# Fitting a minibinder to a methyltransferase, edit by edit

How does a small protein grip a surface where greasy patches sit among charged side chains? This site on bacterial uroporphyrin-III C-methyltransferase offers tryptophan, valine and isoleucine, interspersed with arginines, lysines and glutamates. Covering the nonpolar groups is generally favorable, but any charge buried along the way needs a partner to replace the water it loses.

The binder has 77 residues in three helices, with a long acidic loop between the second and third. Every structure and change in binding described here is computed, not measured.

Target sequence: MPVTARRVYDEPTSDDGVRVLVDRIWPRGLTKEAARLDEWIKDVAPSAELRVWYGHVPERFPEFRSRYLAELAEPRRQAALQHLRDLSKQGRLTLLTATKDVEHSNAAVLAEVLSDS

Starting binder: QSPEALLAYFQKAIQDGSNPSLLKEFIAFLDKEGEKEAEERRKTGGEGEDPDEDDEEYYDKIYYKIIEKFVKYLKSQ

Co-folded model of the target and the binder:
């Protein structure tokens, strides 16, 4: 199944399936009930230093993607990534982020990785 | 030194690998304080925060706060 990335503030839909937050820091102004998450897997999020460097500057996205893929290859992140792969095999998986420009986010990179087969 | 200038300095250091001793200290501090901030926000669920604030600026403000703490820490050494 394709893995999708959506903004955590968007209204949940029945097509979301399992809803997983993949940001390191909890979203602003959002209660746990309103988020309607199945899981928060912050261990798969980019490192704090990569996030600081990126600063959500869209021109940096190609390099951000490359650096984030390298981080995901590290052994300490592989267990979290494998868990996400297992969820995606069981049904629809929606990755959630607070990032406004979802197409230039960590969630978009993860969705690509998990959809790659 | 403004928070923006400090952020730009560390962004460049991360990119270039310049001043590796300072960068190593910054990364360790950022990890520790970032995890602390994430856990505190997890507990509050964002209650009392202004939901109208731009989300990208919100994350930047958190890292500005941590950077300011780091500079204060360095001055105290």
């Amino acid at each position: 199944m394709p893995v999708t990335a959506r903004r955590v503030y968007d209204e949940p839909t029945s097509d979301d399936g399992v809803r997983v937050l993949v940001d390191r820091i909890w979203p602003r102004g959002l209660t746990k009930e309103a988020a309607r998450l199945d899981e928060w897997i912050k261990d798969v999020a980019p490192s704090a230093e990569l996030r600081v460097w990126y600063g959500h500057v869209p021109e940096r996205f190609p390099e951000f993607r490359s650096r984030y893929l390298a981080e995901l290859a590290e052994p300490r992140r592989q267990a979290a990534l494998q868990h996400l792969r297992d969820l995606s095999k069981q049904g629809r998986l929606t990755l959630l982020t607070a990032t406004k420009d979802v197409e230039h986010s960590n969630a978009a990179v993860l969705a690509e990785v998990l959809s790659d087969s | 030194q403004s928070p923006e200038a400090l952020l730009a300095y560390f962004q460049k250091a991360i990119q270039d690998g310049s001043n590796p001793s300072l960068l190593k200290e910054f990364i360790a501090f950022l990890d520790k304080e970032g995890e602390k901030e994430a856990e505190e926000r997890r507990k509050t669920g964002g209650e009392g925060e202004d939901p109208d604030e731009d989300d990208e600026e919100y994350y930047d403000k958190i890292y500005y706060k941590i950077i300011e703490k780091f500079v204060k820490y360095l001055k105290s050494q």

Edits always refer to binder residues. Each variant is made from the best design so far and compared with it.

## 1. Y58D

Y58, in helix 3, rests against target R28. Replacing it with aspartate leaves predicted affinity about the same, and the edit is not kept. D58 forms a salt bridge with that arginine, but the binder's loop loses hydrogen bonds to target R28 and G29, which may cancel the benefit.

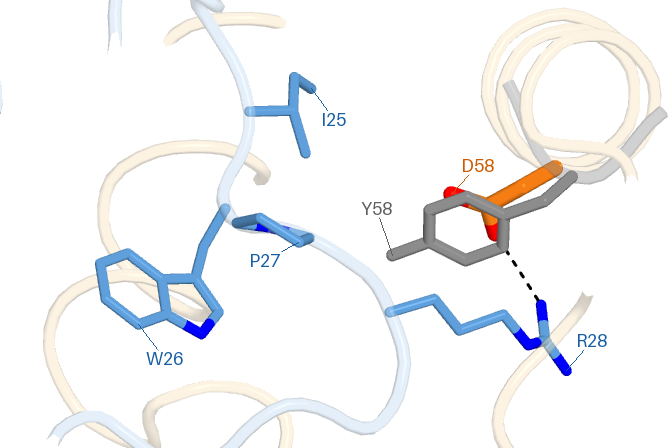
Y58D beside target I25, W26, P27 and R28, with the old side chain gray, the new one orange and target residues blue. The close-ups each come from a single predicted structure, whose polar contacts are dashed; only those that persist from model to model count as bonds in the text.

## 2. Q11D, E35D and R41Y

Q11, in helix 1, lies against target V52 and W53 and hydrogen-bonds to the V52 backbone. In helix 2, E35 pairs with target R24 and K42, while R41 grazes the target loop around W26.

The predicted loss is large, and the variant is dropped. It cannot be placed reliably on the target, so its contacts are unknown. The shorter aspartates may fail to reach the old partners.

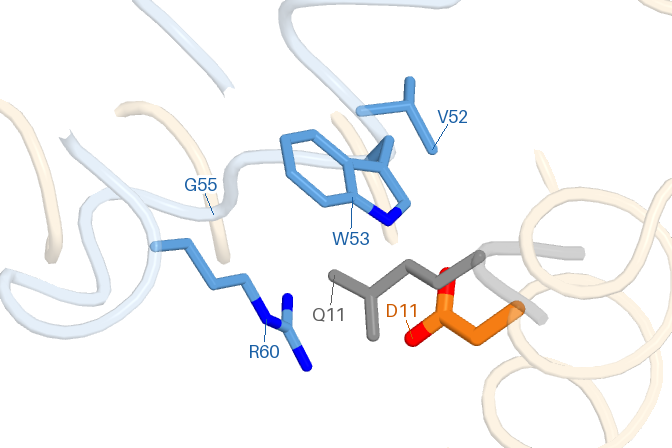
Q11D laid onto the earlier design's pose, near target V52, W53, G55 and R60.

## 3. E53L

E53, in the long loop, hydrogen-bonds through its backbone to target R28. With leucine here, the modelled interface improves, and the edit is carried forward. L53 keeps that bond and also nestles against the arginine. The gain could come from this packing or from removing a charge from a loop crowded with acids.

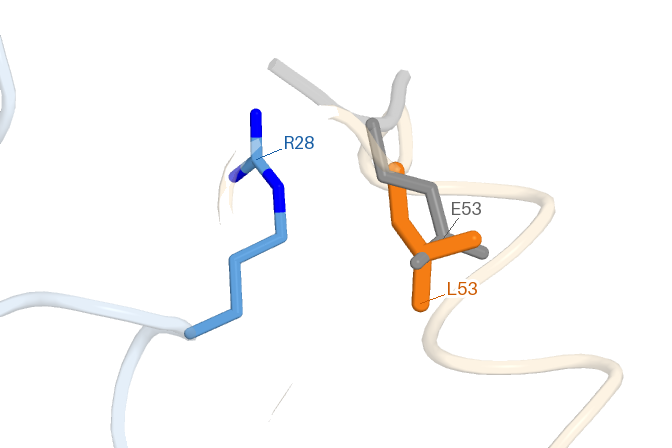
E53L next to target R28.

## 4. Q15R and D31K

Q15, in helix 1, hydrogen-bonds to target W53, and D31, in helix 2, brushes target R24 and A48. Computed binding goes down sharply, so neither edit stays. No trustworthy arrangement of the complex emerges. Repulsion between the new positive charges and target arginines is one possible cause.

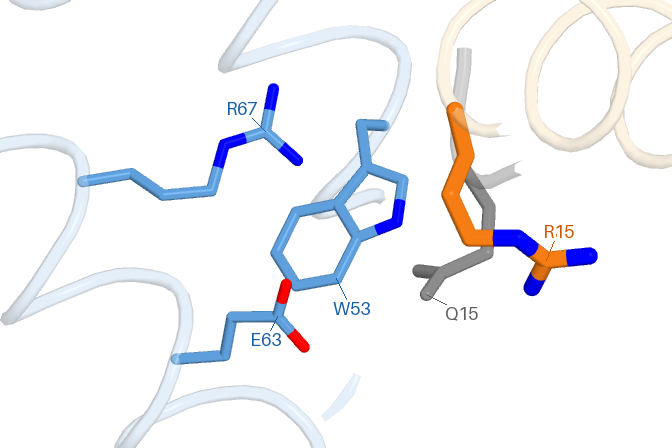
Q15R with target W53, E63 and R67.

## 5. G34E

G34, in helix 2, has no lasting contact with the target. Predicted affinity is higher with glutamate, which joins the best design so far. E34 forms a salt bridge with target R51, and binder A38 now meets target W40. The new charge pair is a likely reason, and replacing flexible glycine may also steady the helix.

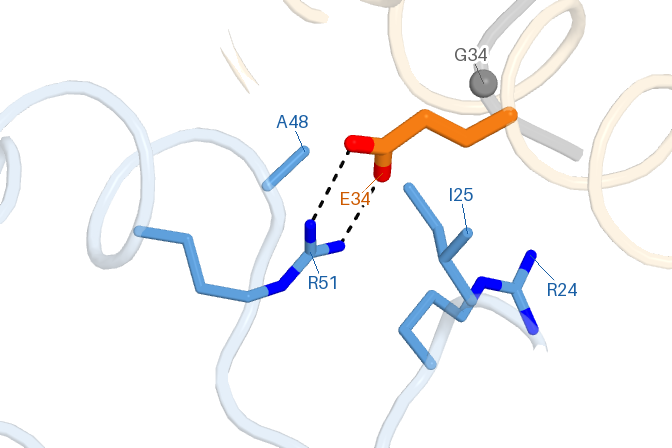
G34E among target R24, I25, A48 and R51.

## 6. P51D

Loop residue P51 only skims target R28. Aspartate makes no appreciable difference to computed binding, so proline stays. D51 remains at the fringe of target R28 and G29 without forming a salt bridge. Merely placing an acid near an arginine seems insufficient.

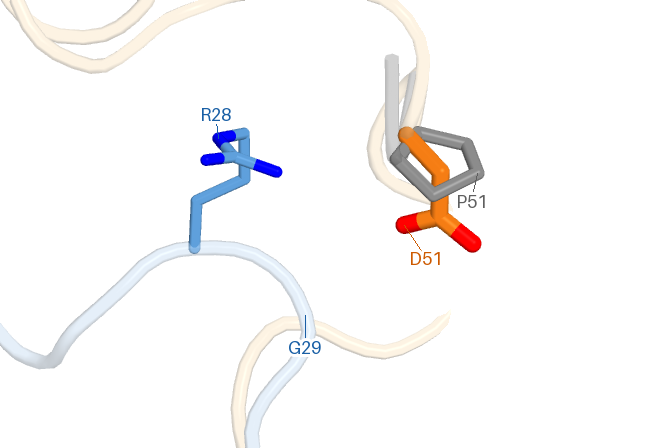
P51D near target R28 and G29.

## 7. R41L

R41, in helix 2, lightly touches target I25 and W26. The modelled interface is about as good with leucine, and the edit is set aside. L41 does settle against target W26, but this nonpolar contact apparently offers no net advantage.

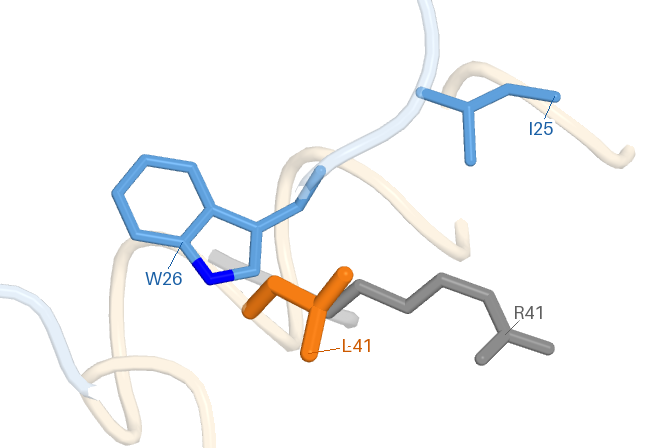
R41L beside target I25 and W26.

## 8. L53H

The loop's L53 holds target R28 through a backbone hydrogen bond. Swapping in histidine leaves predicted affinity level, and leucine remains. H53 hardly reaches the arginine, and binder D55 loses its salt bridge to it. Since this costs so little, the earlier gain at position 53 may owe more to removing glutamate than to leucine's packing.

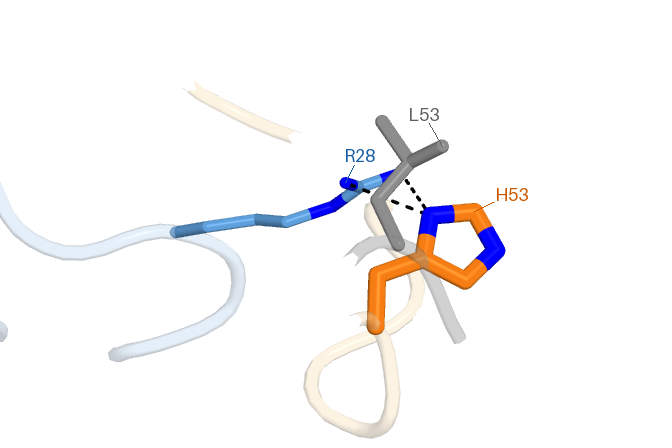
L53H next to target R28.

## 9. N19E, D50N and Y58D

N19, in the first loop, has no steady target partner, and D50, in the long loop, grazes target R28. Y58 by now lies against target I25 and R28 and hydrogen-bonds to the W26 backbone.

Together the edits give a predicted gain, and all are kept. None of the new residues makes a steady contact. Instead the binder shifts: the backbones of its I14 and Q15 hydrogen-bond to target R67, while its loop gives up some bonds to target R28. The repositioning may explain the gain, but no single edit can be credited.

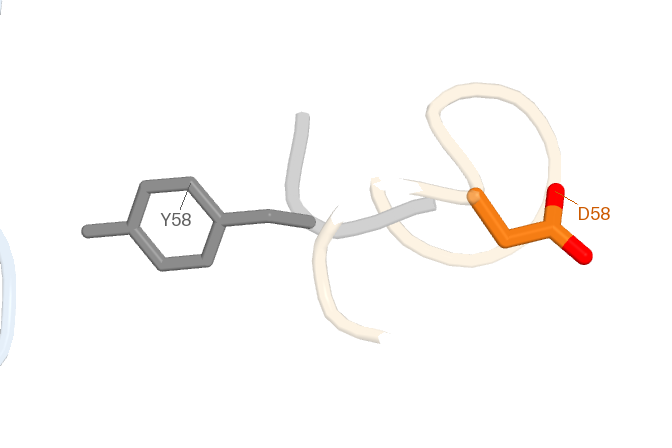
Y58D with the old binder laid onto the new pose and no target residue close enough to draw.

## 10. R42Q and E56Q

R42, in helix 2, sits against target W26, K32 and W40. It shares a backbone hydrogen bond with that lysine, whose positive charge lies near its own. E56, in helix 3, has no stable contact.

Computed binding goes up, and both edits are carried forward. Q42 preserves the packing and backbone bond without the repulsion. Q56 hydrogen-bonds to the backbone of target G55 and V57 and leans on V57. Either change, or both, could be responsible.

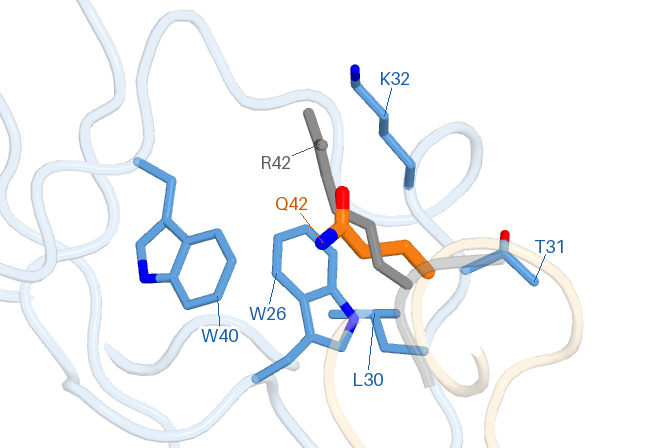
R42Q among target W26, L30, T31, K32 and W40.

## 11. A38V and Y63F

A38, in helix 2, touches target W40, and Y63, in helix 3, touches target V52. This pair of edits is expected to hurt and is discarded. Both contacts survive, and V38 also reaches target I25, but binder Q42 loses its backbone bond to target K32. The branched valine may crowd helix 2 out of position, though losing the tyrosine hydroxyl could matter too.

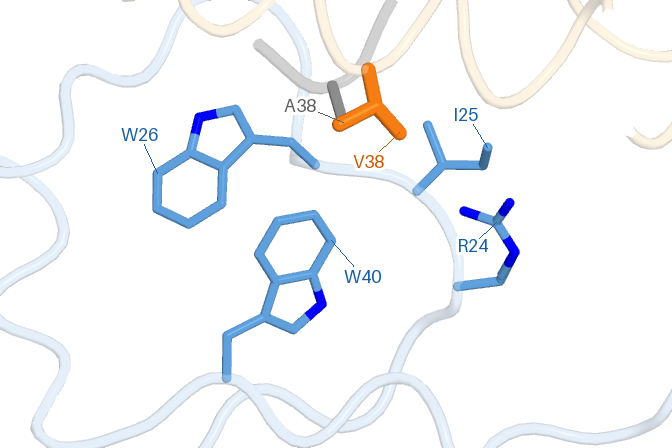
A38V with target R24, I25, W26 and W40.

## 12. L7A, Q15F and Y59F

In helix 1, L7 brushes target V52, while Q15 lies against and hydrogen-bonds to target W53, its backbone bonding to target R67. Y59, in helix 3, rests on target H56.

The modelled interface deteriorates badly, and the edits are dropped. A7 has no steady contact, F15 meets target W53 and R60 without the old hydrogen bonds, and F59 moves to target V52 and G55. A poorer fit of helix 1 is plausible, but the effects cannot be separated.

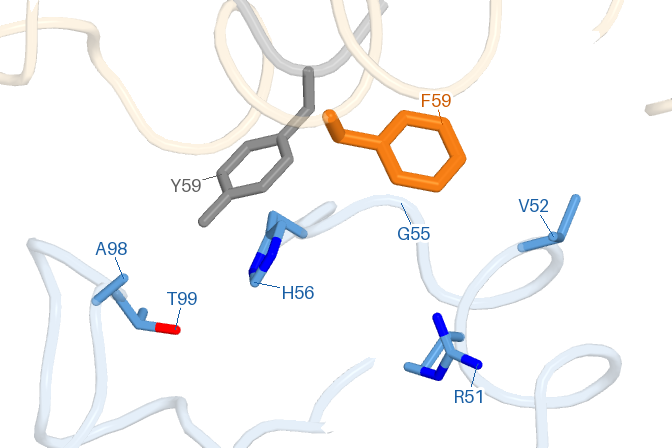
Y59F near target R51, V52, G55, H56, A98 and T99.

## 13. T44W, E49R and Q56L

T44, at the end of helix 2, skims target T31. The binder's loop residue E49 forms a salt bridge with target R28, and Q56 bonds to the backbone of target G55 and V57.

Predicted affinity is far lower, so nothing is kept. The binder shifts, leaving W44 without a steady partner, R49 just reaching target T31, and L56 against target R28 and G29. Reversing a paired charge and removing a hydrogen-bonding amide are both likely costs.

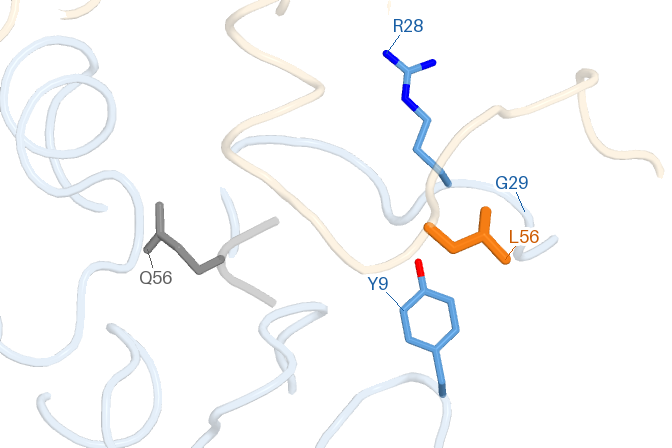
Q56L with target Y9, R28 and G29, the old binder laid onto the new pose.

## 14. Q15V

Q15 packs against and hydrogen-bonds to target W53, and its backbone bonds to target R67. Computed binding holds steady with valine, and glutamine is retained. V15 keeps the packing and the backbone bond, which suggests that the hydrogen bond to the tryptophan is dispensable.

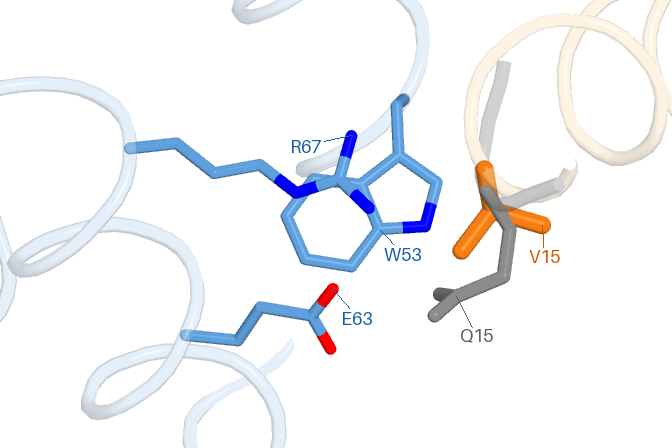
Q15V beside target W53, E63 and R67.

## 15. I27V, E35I and E49W

In helix 2, I27 contacts target A48 and E49, and E35 pairs with target R24. The binder's own E49 pairs with target R28.

The result is a predicted loss, and the variant is left behind. V27 keeps its neighbors, I35 has no steady contact, and W49 lies against target Y9 and R28. Losing both salt bridges probably outweighs the new contacts, which include binder D58 pairing with target R28.

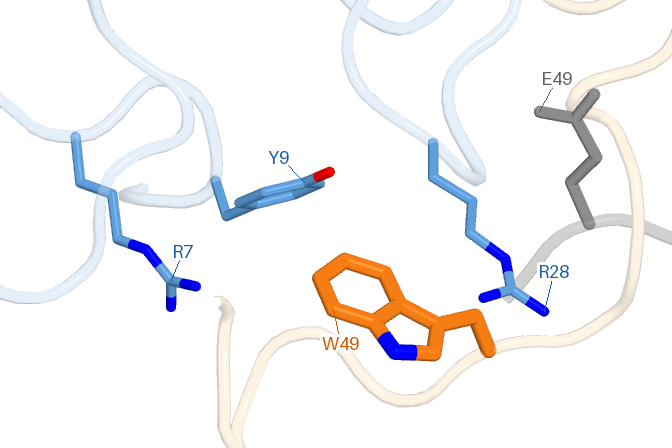
E49W with target R7, Y9 and R28, the old binder laid onto the new pose.

## 16. L7M and Y59N

L7, in helix 1, grazes target V52, and Y59, in helix 3, leans on target H56. Predicted affinity is essentially unchanged, and the edits are not adopted. M7 stays peripheral, while N59 touches target G55 and H56. An aromatic ring does not appear essential at position 59.

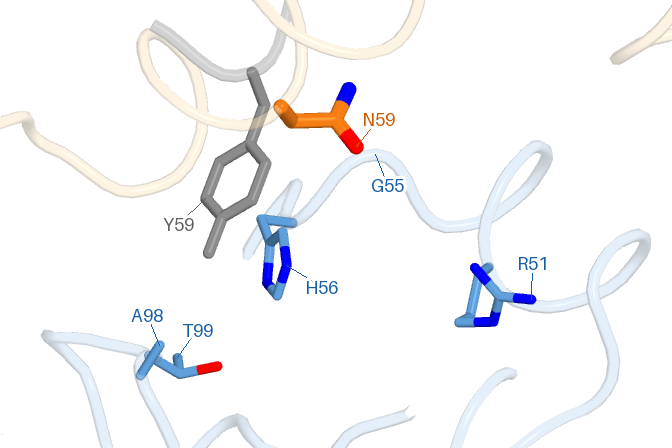
Y59N near target R51, G55, H56, A98 and T99.

## 17. I14N, Q15Y and D31N

I14, in helix 1, covers target E49, V52 and W53. Its neighbor Q15 hydrogen-bonds to that tryptophan, and both backbones bond to target R67. D31, in helix 2, just reaches target A48.

Computed binding falls steeply, and the edits are rejected. N14 trades its packing for a hydrogen bond to the backbone of target E49, Y15 still touches target W53, and N31 remains marginal. The bonds to target R67 disappear. Putting a polar residue on the nonpolar patch is a likely cause, although that edit is never tested alone.

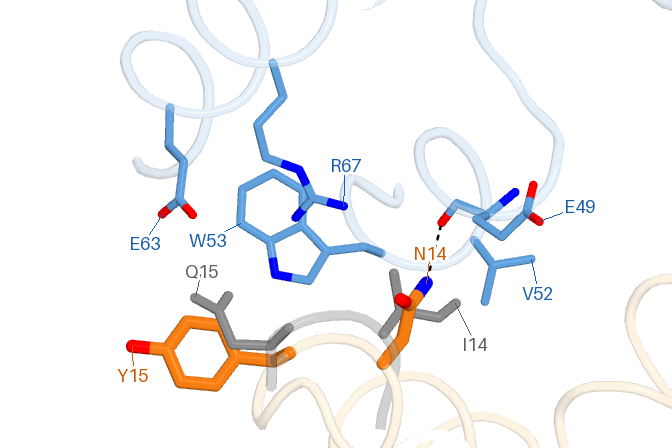
I14N and Q15Y with target E49, V52, W53, E63 and R67.

## What this target wants from a binder

The best design overall is variant 10, carrying N19E, G34E, R42Q, D50N, E53L, E56Q and Y58D. Its predicted binding is far better than that of the starting design, and its interface is modelled with confidence.

Final binder: QSPEALLAYFQKAIQDGSEPSLLKEFIAFLDKEEEKEAEERQKTGGEGENPDLDDQEDYDKIYYKIIEKFVKYLKSQ

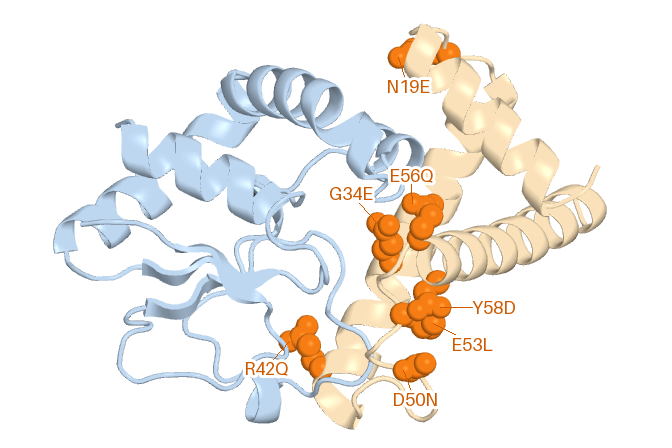
The final complex, with the target pale blue, the binder pale orange and side chains that differ from the start as orange spheres.

The predictions favor covering target V52 and W53 with a nonpolar residue at binder position 14, flanked by Q11, which also bonds to the target backbone. Position 15 accepts glutamine or valine. Arginine and aromatic rings there appear only in large predicted losses, always alongside other edits.

They also favor acids that actually reach a target arginine. Binder E34, E35, E49 and D54 pair with target R51, R24, R28 and R7, respectively. Elsewhere, uncharged side chains do well: leucine or histidine at binder position 53, and glutamines at 42 and 56, which sit beside target K32 and the backbone of target G55 and V57. Binder positions 41, 51 and 59 tolerate some variation.

The modelled losses come from combined edits, so their warnings are tentative. They argue against making binder position 14 polar, shortening Q11, enlarging A38, removing the amide at 56, or giving up the glutamates at 35 and 49.